Side-chain swaps in an antibody Fv against an Activator of Hsp90 ATPase homologue domain

An aspartate juts from a helix of the target, ringed by side chains from both antibody chains, with a hydrophobic patch close by. The target is an Activator of Hsp90 ATPase homologue 1/2-like C-terminal domain-containing protein. All structures and effects on binding here are a prediction model's guesses, presumably reasonable ones, and none is measured.

Target sequence: MDSRTFLYTTYIATTPERLWQALTEPALTERYWGVSFESDWTEGSPLVWKQGGATMADPEQVVLSSDPYRQLAYTWHSFTQAWAKGVGLSEDVRAEIAAERRSAVTFDLEPQGSQVKLTVTHDFDPAGALHAMCSQGWPPILSSLKTLLETGEPLPAR

Starting Fv: VH: QVQLVQSGAEVKKPGASVKVSCKASGYTFKDYAMNWMRQAPGQGLEWMGWILPKDGETTYADKFQGRVTFTLDTSISTAYMELSRLRSDDTAVYYCARRSFRDGEGEFDKWGQGTLVTVSS VL: DVVMTQSPLSLPVTLGQPASISCRSSQSLVSPFGANSLHWYLQKPGQSPQLLIYLASNRVWGVPDRFSGSGSGTDFTLKISRVEAEDVGVYYCMQSTVDQYTFGQGTKLEIK

Computed backbone of the complex, before any changes:
């Protein structure tokens, strides 16, 4: 098929409810990921992203699936020039990834006793520039999420 | 086969200009930024800037701002670098390289063969 | 400008032995996606540079698995597990995190 996929599975000593909160609450996402969201998290709803002092909103930024404590999926943000300046990304990189098809991520939560199996699936344009960058970045972010939920503190900043 | 083929060696006097060409083949020219580097004899690599074939946008390294110009002819998939007001310390091999973040390609994954520019009085 | 400092600048190695090259940046090279925008090149004698490793740790297709990259933030390492005669040349790190891209000074690897 015409996509690239990142797949990551981890097990977190937490409840599905706490994991869901950590995936959806702006104060928590900011701690391990540096991103905050504005959304009611209803399937089909708009999803506003905030990062690096920039706000990204457009009609393609939407919640694709929201099954509380089981599955969350949404499209990625637009790569605007304001965002790139705010996060320190060069314009040629921004232009390349902005030309790719919009990516989408799915979080699957599977309760397993005192832990939750989290599976992250991120689907990208087959050209693969964003895929290469995110595949390196996701493991530290998801490890920080796990550490935050298990200890109360995220991993130290990189 | 991705190839970047550069124009031949040049000998110039101080104060002149040089224009080096880089003809691309084997890929979609407009999809990849074109970068220029140089390497003085016995020295390391130095980045000079890039041009985006899609819209012609450029960024130049601060050291070369005001002396270097990048241009394109997309009809023949060719990039050009012109360096003006040449000095003897501009003697170097000049390289073009394409840039990609795509899987397996990476930054500056394909380079031209280099063009020796000699500036002597 | 981001300063890239390589060490050592000269690296004589016995054939078949490991080699390690350090690259340190004056600021963090972590991109907004969490990837490290640090790349390694080999310039063999008389040739153009060739990309070995991109984004700190990814081998370009066709690069032997005896080459590996590691590191994060400001400190990066290129390792060759068993040096072969064809590995002779100058190794450069390069950063592309900000719009003024910079190379390290180069590390000349030779067989002693």
């Amino acid at each position: 098929m015409d996509s690239r996929t990142f797949l990551y599975t981890t097990y977190i000593a937490t409840t599905p409810e706490r994991l869901w909160q950590a995936l959806t609450e702006p104060a928590l996402t900011e701690r391990y990921w540096g991103v905050s969201f504005e959304s009611d998290w209803t399937e089909g709803s708009p999803l506003v992203w905030k990062q690096g002092g920039a706000t990204m909103a457009d009609p393609e930024q939407v919640v694709l699936s929201s099954d509380p404590y089981r599955q969350l999926a949404y499209t990625w943000h637009s790569f605007t020039q304001a965002w790139a300046k705010g996060v320190g990304l060069s314009e040629d990189v921004r232009a390349e990834i902005a030309a790719e098809r919009r990516s989408a991520v799915t979080f699957d939560l599977e309760p397993q006793g005192s832990q939750v199996k989290l599976t992250v699936t991120h689907d990208f344009d087959p050209a693969g520039a964003l895929h290469a960058m995110c595949s390196q970045g996701w493991p530290p972010i998801l490890s920080s999420l796990k550490t935050l939920l298990e200890t109360g503190e995220p991993l130290p900043a990189r | 086969q991705v190839q970047l083929v550069q124009s031949g060696a040049e000998v110039k006097k101080p104060g002149a200009s040089v224009k080096v060409s880089c003809k691309a083949s084997g890929y979609t020219f407009k999809d990849y930024a074109m970068n220029w580097m140089r390497q003085a004899p016995g020295q390391g690599l130095e980045w000079m800037g890039w041009i985006l074939p899609k819209d012609g946008e450029t960024t130049y390294a601060d050291k070369f701002q005001g002396r270097v110009t990048f241009t394109l002819d997309t009809s023949i998939s060719t990039a050009y670098m012109e360096l003006s007001r040449l000095r003897s310390d501009d003697t170097a091999v000049y390289y073009c390289a394409r840039r990609s973040f795509r899987d397996g390609e990476g930054e500056f994954d394909k380079w031209g063969q280099g063009t020796l520019v000699t500036v002597s009085s | 400008d981001v300063v890239m400092t390589q060490s050592p600048l000269s690296l004589p190695v016995t054939l078949g032995q490991p080699a390690s090259i350090s690259c340190r940046s004056s600021q963090s090279l972590v991109s907004p996606f969490g990837a490290n925008s640090l790349h390694w090149y080999l310039q063999k004698p008389g040739q153009s540079p060739q990309l070995l490793i991109y984004l700190a740790s990814n081998r370009v297709w066709g690069v032997p698995d005896r080459f590996s990259g590691s590191g994060s933030g400001t400190d990066f390492t290129l390792k060759i597990s068993r040096v072969e005669a064809e590995d002779v040349g100058v190794y450069y790190c390069m950063q592309s995190t900000v719009d003024q891209y910079t190379f390290g000074q180069g590390t000349k690897l030779e067989i002693k």

That aspartate is D92. Antibody residues carry HC or LC, for heavy or light chain, and unprefixed residues are the target's. Numbering is sequential along each chain. The parent is the best design so far.

Trial 1. Q: HC R102 rests on A127, while LC L55 lies against A132 and M133 and makes a backbone hydrogen bond to Q136. Is predicted binding diminished by HC R102I with LC L55T? A: Yes, greatly, so the parent stays. No reliable pose emerges. Both new side chains branch near the backbone and may fit awkwardly, but neither can be singled out.

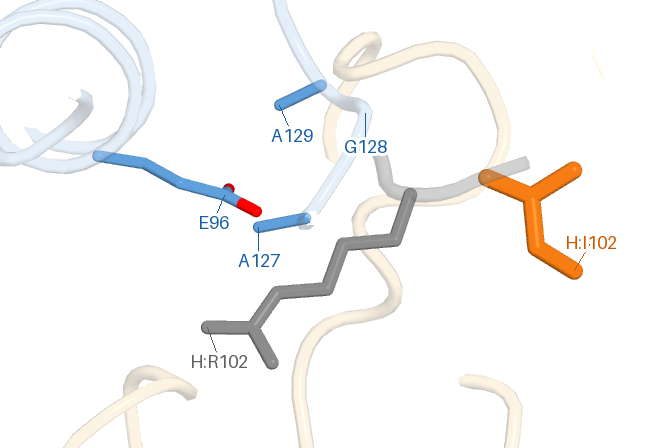
HC R102I near E96, A127 and A129, with the old side chain gray, the new one orange and target residues blue. The close-ups each come from a single predicted structure, whose polar contacts are dashed; only those that persist from model to model count as bonds in the text.

Trial 2. Q: HC F101 contacts V93, A129 and M133, and its backbone hydrogen-bonds to E96. In what direction, if any, would HC F101W move predicted binding? A: Downward, and the swap is dropped. The complex cannot be placed with confidence; perhaps the indole is too bulky here.

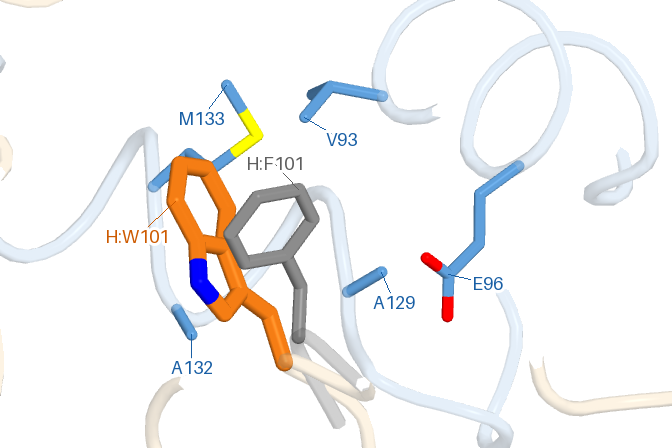
HC F101W beside V93, E96, A129 and M133.

Trial 3. Q: LC F33, in CDR-L1, nestles among F79, W83, I97, L130, M133 and C134, whereas LC V98 has no lasting target contact. Your call on LC F33L with LC V98Q: keep, cut, or indifferent? A: Keep; predicted binding improves greatly, and this becomes the parent. The leucine touches W83, L130 and M133, the glutamine grazes G88 and S90, and HC D103 gains a backbone-to-backbone hydrogen bond with A127. Leucine may sit more comfortably in the present loop, though this trial cannot divide the credit.

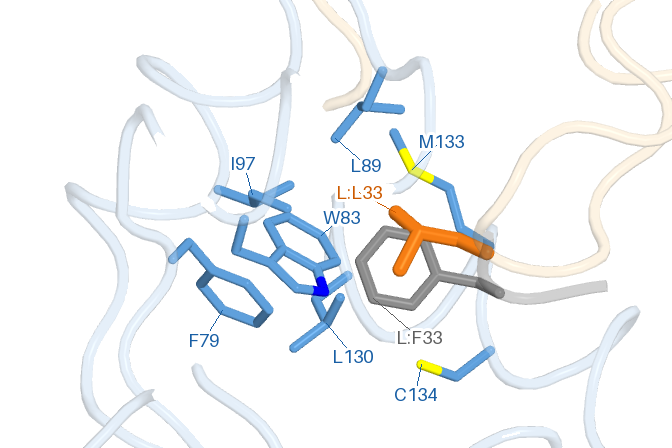
LC F33L among F79, W83, L130 and M133.

Trial 4. Q: HC F101 now lies against V93, E96, A129 and M133. Any predicted binding penalty from HC F101Y? A: None, and no clear bonus either, so the parent stands. Tyrosine keeps most of the packing and the backbone bond to E96, while CDR-L1 picks up R158. A six-membered ring seems to fit with or without a hydroxyl.

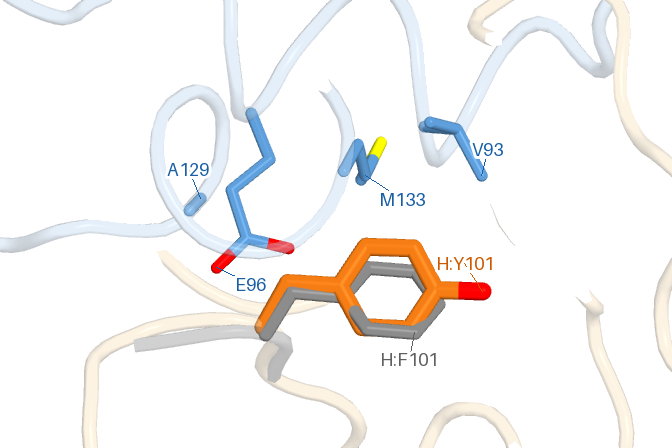
HC F101Y with V93, E96, A129 and M133.

Trial 5. Q: LC T97, in CDR-L3, only brushes G88. Up, down, or flat: modelled binding after LC T97L? A: Essentially flat, and the swap is left behind. LC V30 gains contact with R158, but leucine just skims G88 too, probably burying little of its greasy surface.

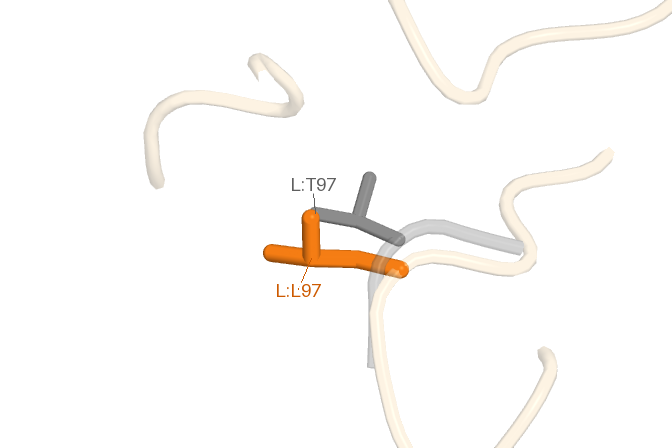
LC T97L, with no target residue near enough to draw.

Trial 6. Q: LC A35 sits against M133 and Q136. Rate LC A35N: helps, hurts, or neutral? A: It hurts predicted binding badly and is discarded. No dependable pose results. A larger, polar amide plausibly finds too little room where a methyl group meets the target helix.

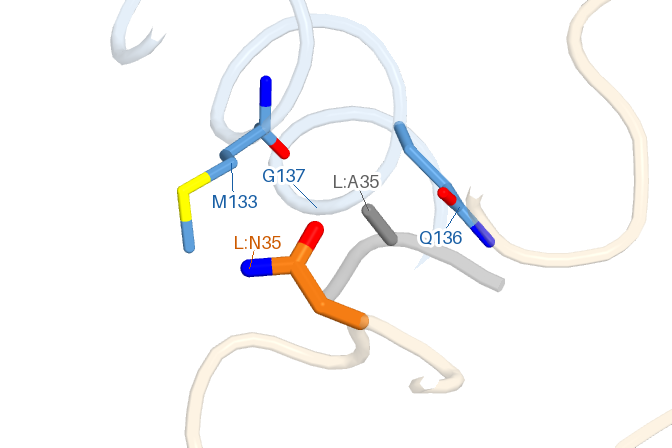
LC A35N next to M133, Q136 and G137.

Trial 7. Q: LC Y101, in CDR-L3, hydrogen-bonds to S90 and D92. Is computed binding diminished in the LC Y101R variant? A: No; it is enhanced, giving a new parent. Arginine forms a salt bridge with D92, and pairing that charge likely outweighs the loss of HC W50's hydrogen bond to it. LC V30 and LC G34 also engage R158, and LC D99 meets S90.

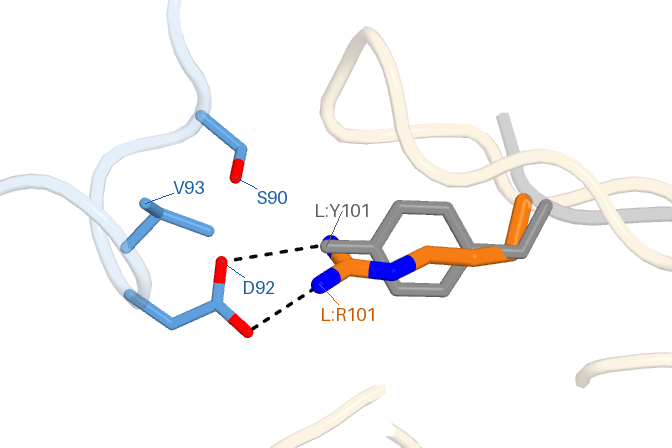
LC Y101R beside S90, D92 and V93.

Trial 8. Q: HC R102 touches A127, the backbone of LC N36 bonds to Q136, and LC R101 pairs with D92. Which way, if any, would HC R102Q, LC N36D and LC R101D together move predicted binding? A: Sharply downward; the parent holds. HC Q102 touches A127 and A129, and LC D36 keeps the backbone bond, but LC D101 loses hold of the target, and HC R99 loses a salt bridge to E96. All three swaps make the binder more negative, which probably suits this acidic helix poorly.

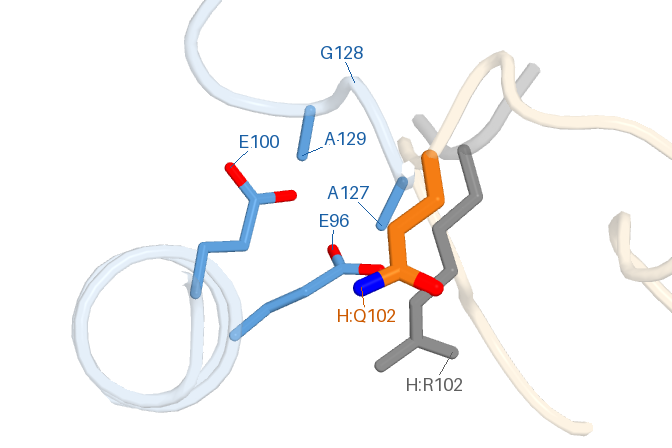
HC R102Q near E96, E100, A127 and A129.

Trial 9. Q: LC L33 contacts W83, L130 and M133, and LC T97 grazes G88 and S90. Keep, cut, or indifferent on LC L33F with LC T97L? A: Cut; predicted binding worsens. Phenylalanine regains F79, I97 and C134, and LC L97 makes a backbone-to-backbone bond with S90, so the contacts do not explain the drop. Since LC T97L alone is neutral in trial 5, suspicion falls on the phenylalanine.

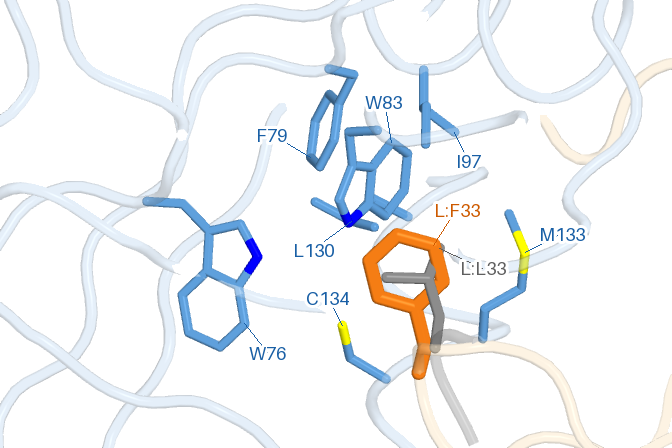
LC L33F among W76, F79, W83, I97 and M133.

Trial 10. Q: HC E57 lies near the like-charged E91, HC F101 rests on A129 and M133, and LC L33 on W83, L130 and M133. Any penalty from HC E57K, HC F101H and LC L33F combined? A: Yes, a large predicted one, so none is retained. Lysine bridges to E91 but approaches the positive R94. Histidine touches A129 and bonds to E96 through its backbone, yet leaves M133, while LC F33 spreads across the hydrophobic patch. Repulsion and lost packing may both contribute.

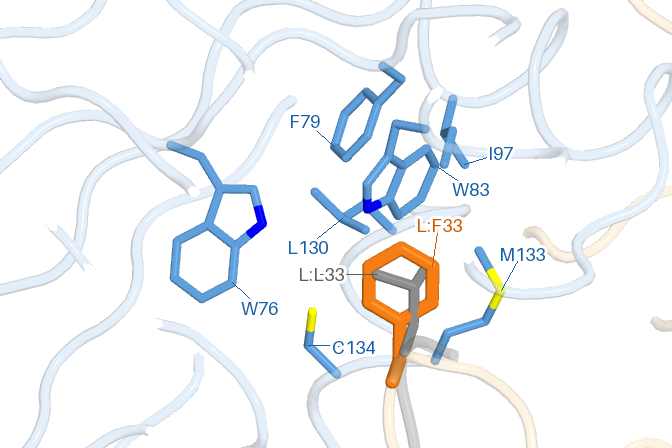
LC L33F facing F79, W83, L130 and C134.

Trial 11. Q: LC L33 still meets W83, L130 and M133. Up, down, or flat: predicted binding after LC L33F alone? A: Down, so leucine stays. The ring adds F79, I97 and C134, and LC S57 gains a hydrogen bond to Q136. More contact need not mean a better fit: with these loop neighbors, housing the ring may cost some strain.

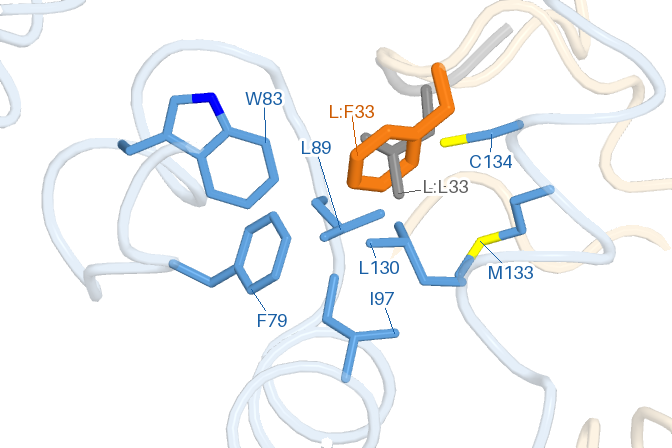
LC L33F with F79, W83, L89, I97 and M133.

Trial 12. Q: HC A33 just reaches D92, HC L52 presses on it, and LC S57 skims Q136. Rate HC A33I, HC L52I and LC S57D together: helps, hurts, or neutral? A: The set hurts modelled binding and is dropped. HC I33 now leans on D92 and LC D57 hydrogen-bonds to Q136, but HC I52 only grazes E91, D92 and A95. Rearranging hydrophobic bulk around a charged residue may be the cost, though no swap is isolated.

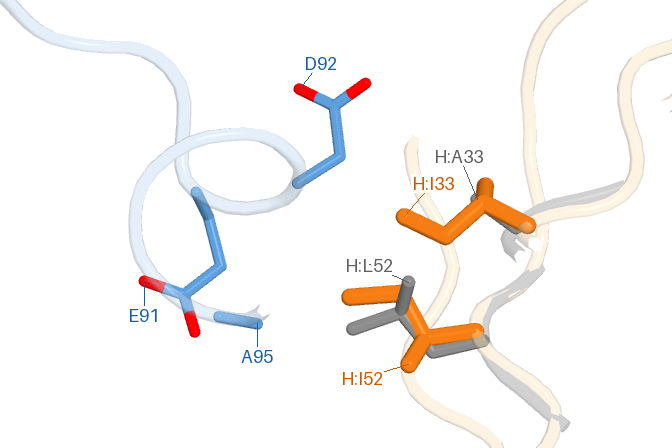
HC L52I and HC A33I near E91, D92 and A95.

Trial 13. Q: Salt bridges join HC R99 to D92 and E96, HC D103 to R4, and LC R101 to D92. Is predicted binding diminished by HC R99E, HC D103Y and LC R101N? A: Yes, severely, and the parent remains. There is no trustworthy pose to inspect. Removing those charge pairs while pointing a glutamate at the acidic helix is the likely cause.

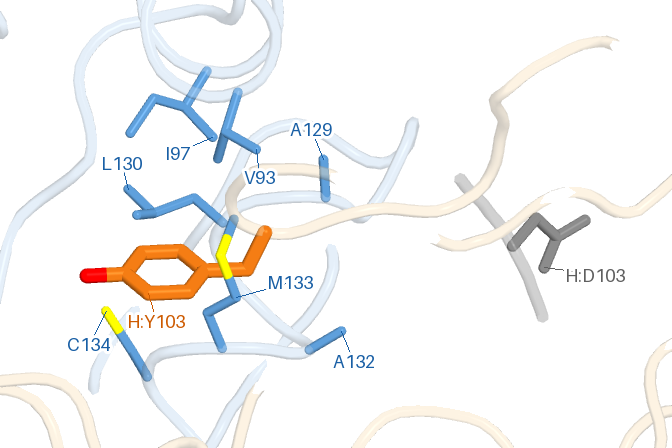
HC D103Y overlaid on the parent's pose, near A129, L130, A132 and M133.

Trial 14. Q: LC S31 has no consistent target contact, LC P32 touches V87 and L89, and LC L33 touches W83, L130 and M133. In what direction, if any, would LC S31N, LC P32V and LC L33F move computed binding? A: Upward, and all three enter the parent. Asparagine brushes L89 and M133, valine meets W83 and V87, and phenylalanine again adds F79, I97 and C134. Framework residue LC S72 hydrogen-bonds to R158. Replacing proline may let the loop seat the ring better, although the asparagine could matter too.

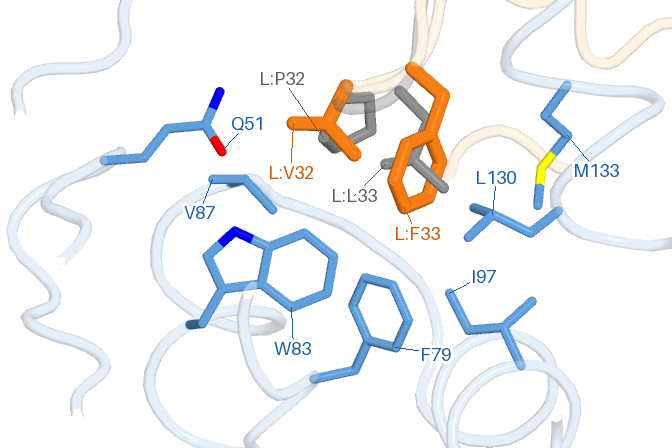
LC L33F and LC P32V among F79, W83, V87 and M133.

Trial 15. Q: HC D103 holds R4 and the A127 backbone, LC V32 contacts W83 and V87, and LC A35 contacts M133 and Q136. Your call on HC D103L, LC V32P and LC A35L: keep, cut, or indifferent? A: Cut; predicted binding worsens greatly. HC L103 trades its polar links for contact with A132, proline returns to V87 and L89, and LC L35 keeps alanine's partners. Hydrogen bonds to E96 and R158 are lost elsewhere. The missing salt bridge, a stiffer loop and crowding could each play a part.

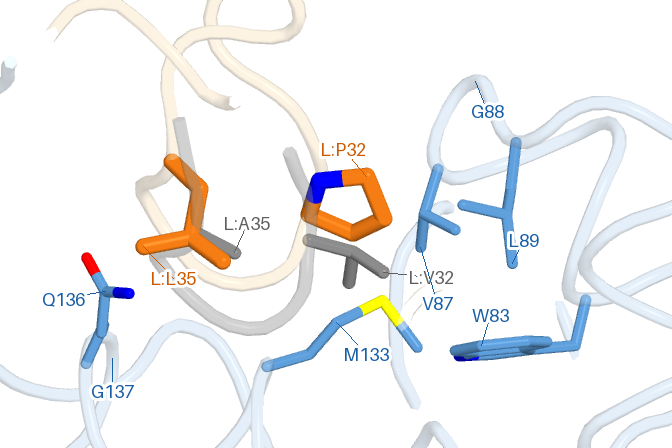
LC V32P and LC A35L beside W83, V87, L89, M133 and Q136.

The best design overall comes from trial 14 and is predicted to bind far better than the start. It carries LC S31N, LC P32V, LC V98Q and LC Y101R, with LC F33 restored.

Final Fv: VH: QVQLVQSGAEVKKPGASVKVSCKASGYTFKDYAMNWMRQAPGQGLEWMGWILPKDGETTYADKFQGRVTFTLDTSISTAYMELSRLRSDDTAVYYCARRSFRDGEGEFDKWGQGTLVTVSS VL: DVVMTQSPLSLPVTLGQPASISCRSSQSLVNVFGANSLHWYLQKPGQSPQLLIYLASNRVWGVPDRFSGSGSGTDFTLKISRVEAEDVGVYYCMQSTQDQRTFGQGTKLEIK

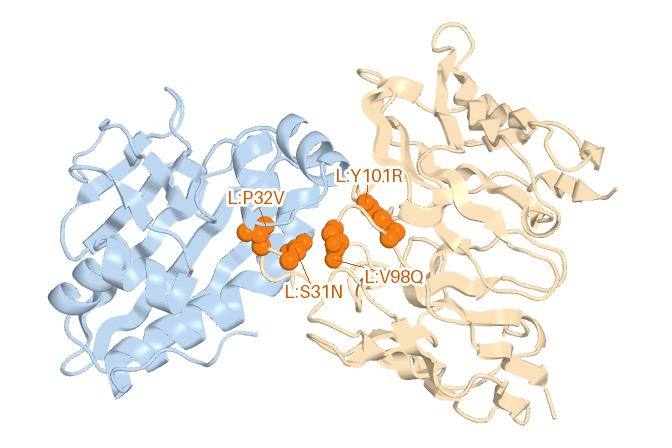
The final complex, with the target pale blue, the binder pale orange and side chains that differ from the start as orange spheres.

What does this target want from a binder? The predictions favor positive charge facing its acidic helix, with HC R99 at D92 and E96 and LC R101 at D92, while HC W50 and HC L52 pack alongside and HC D103 pairs with R4. They favor phenylalanine or tyrosine over tryptophan at HC position 101, and a small alanine at LC position 35.

Against W83, L130 and M133, they favor a hydrophobic side chain at LC position 33, chosen together with its neighbors: leucine beats phenylalanine beside LC S31 and LC P32, yet phenylalanine with LC N31 and LC V32 does better still. They argue against replacing the arginines facing D92 with acids, against enlarging LC A35, and against judging a swap only by how much it touches.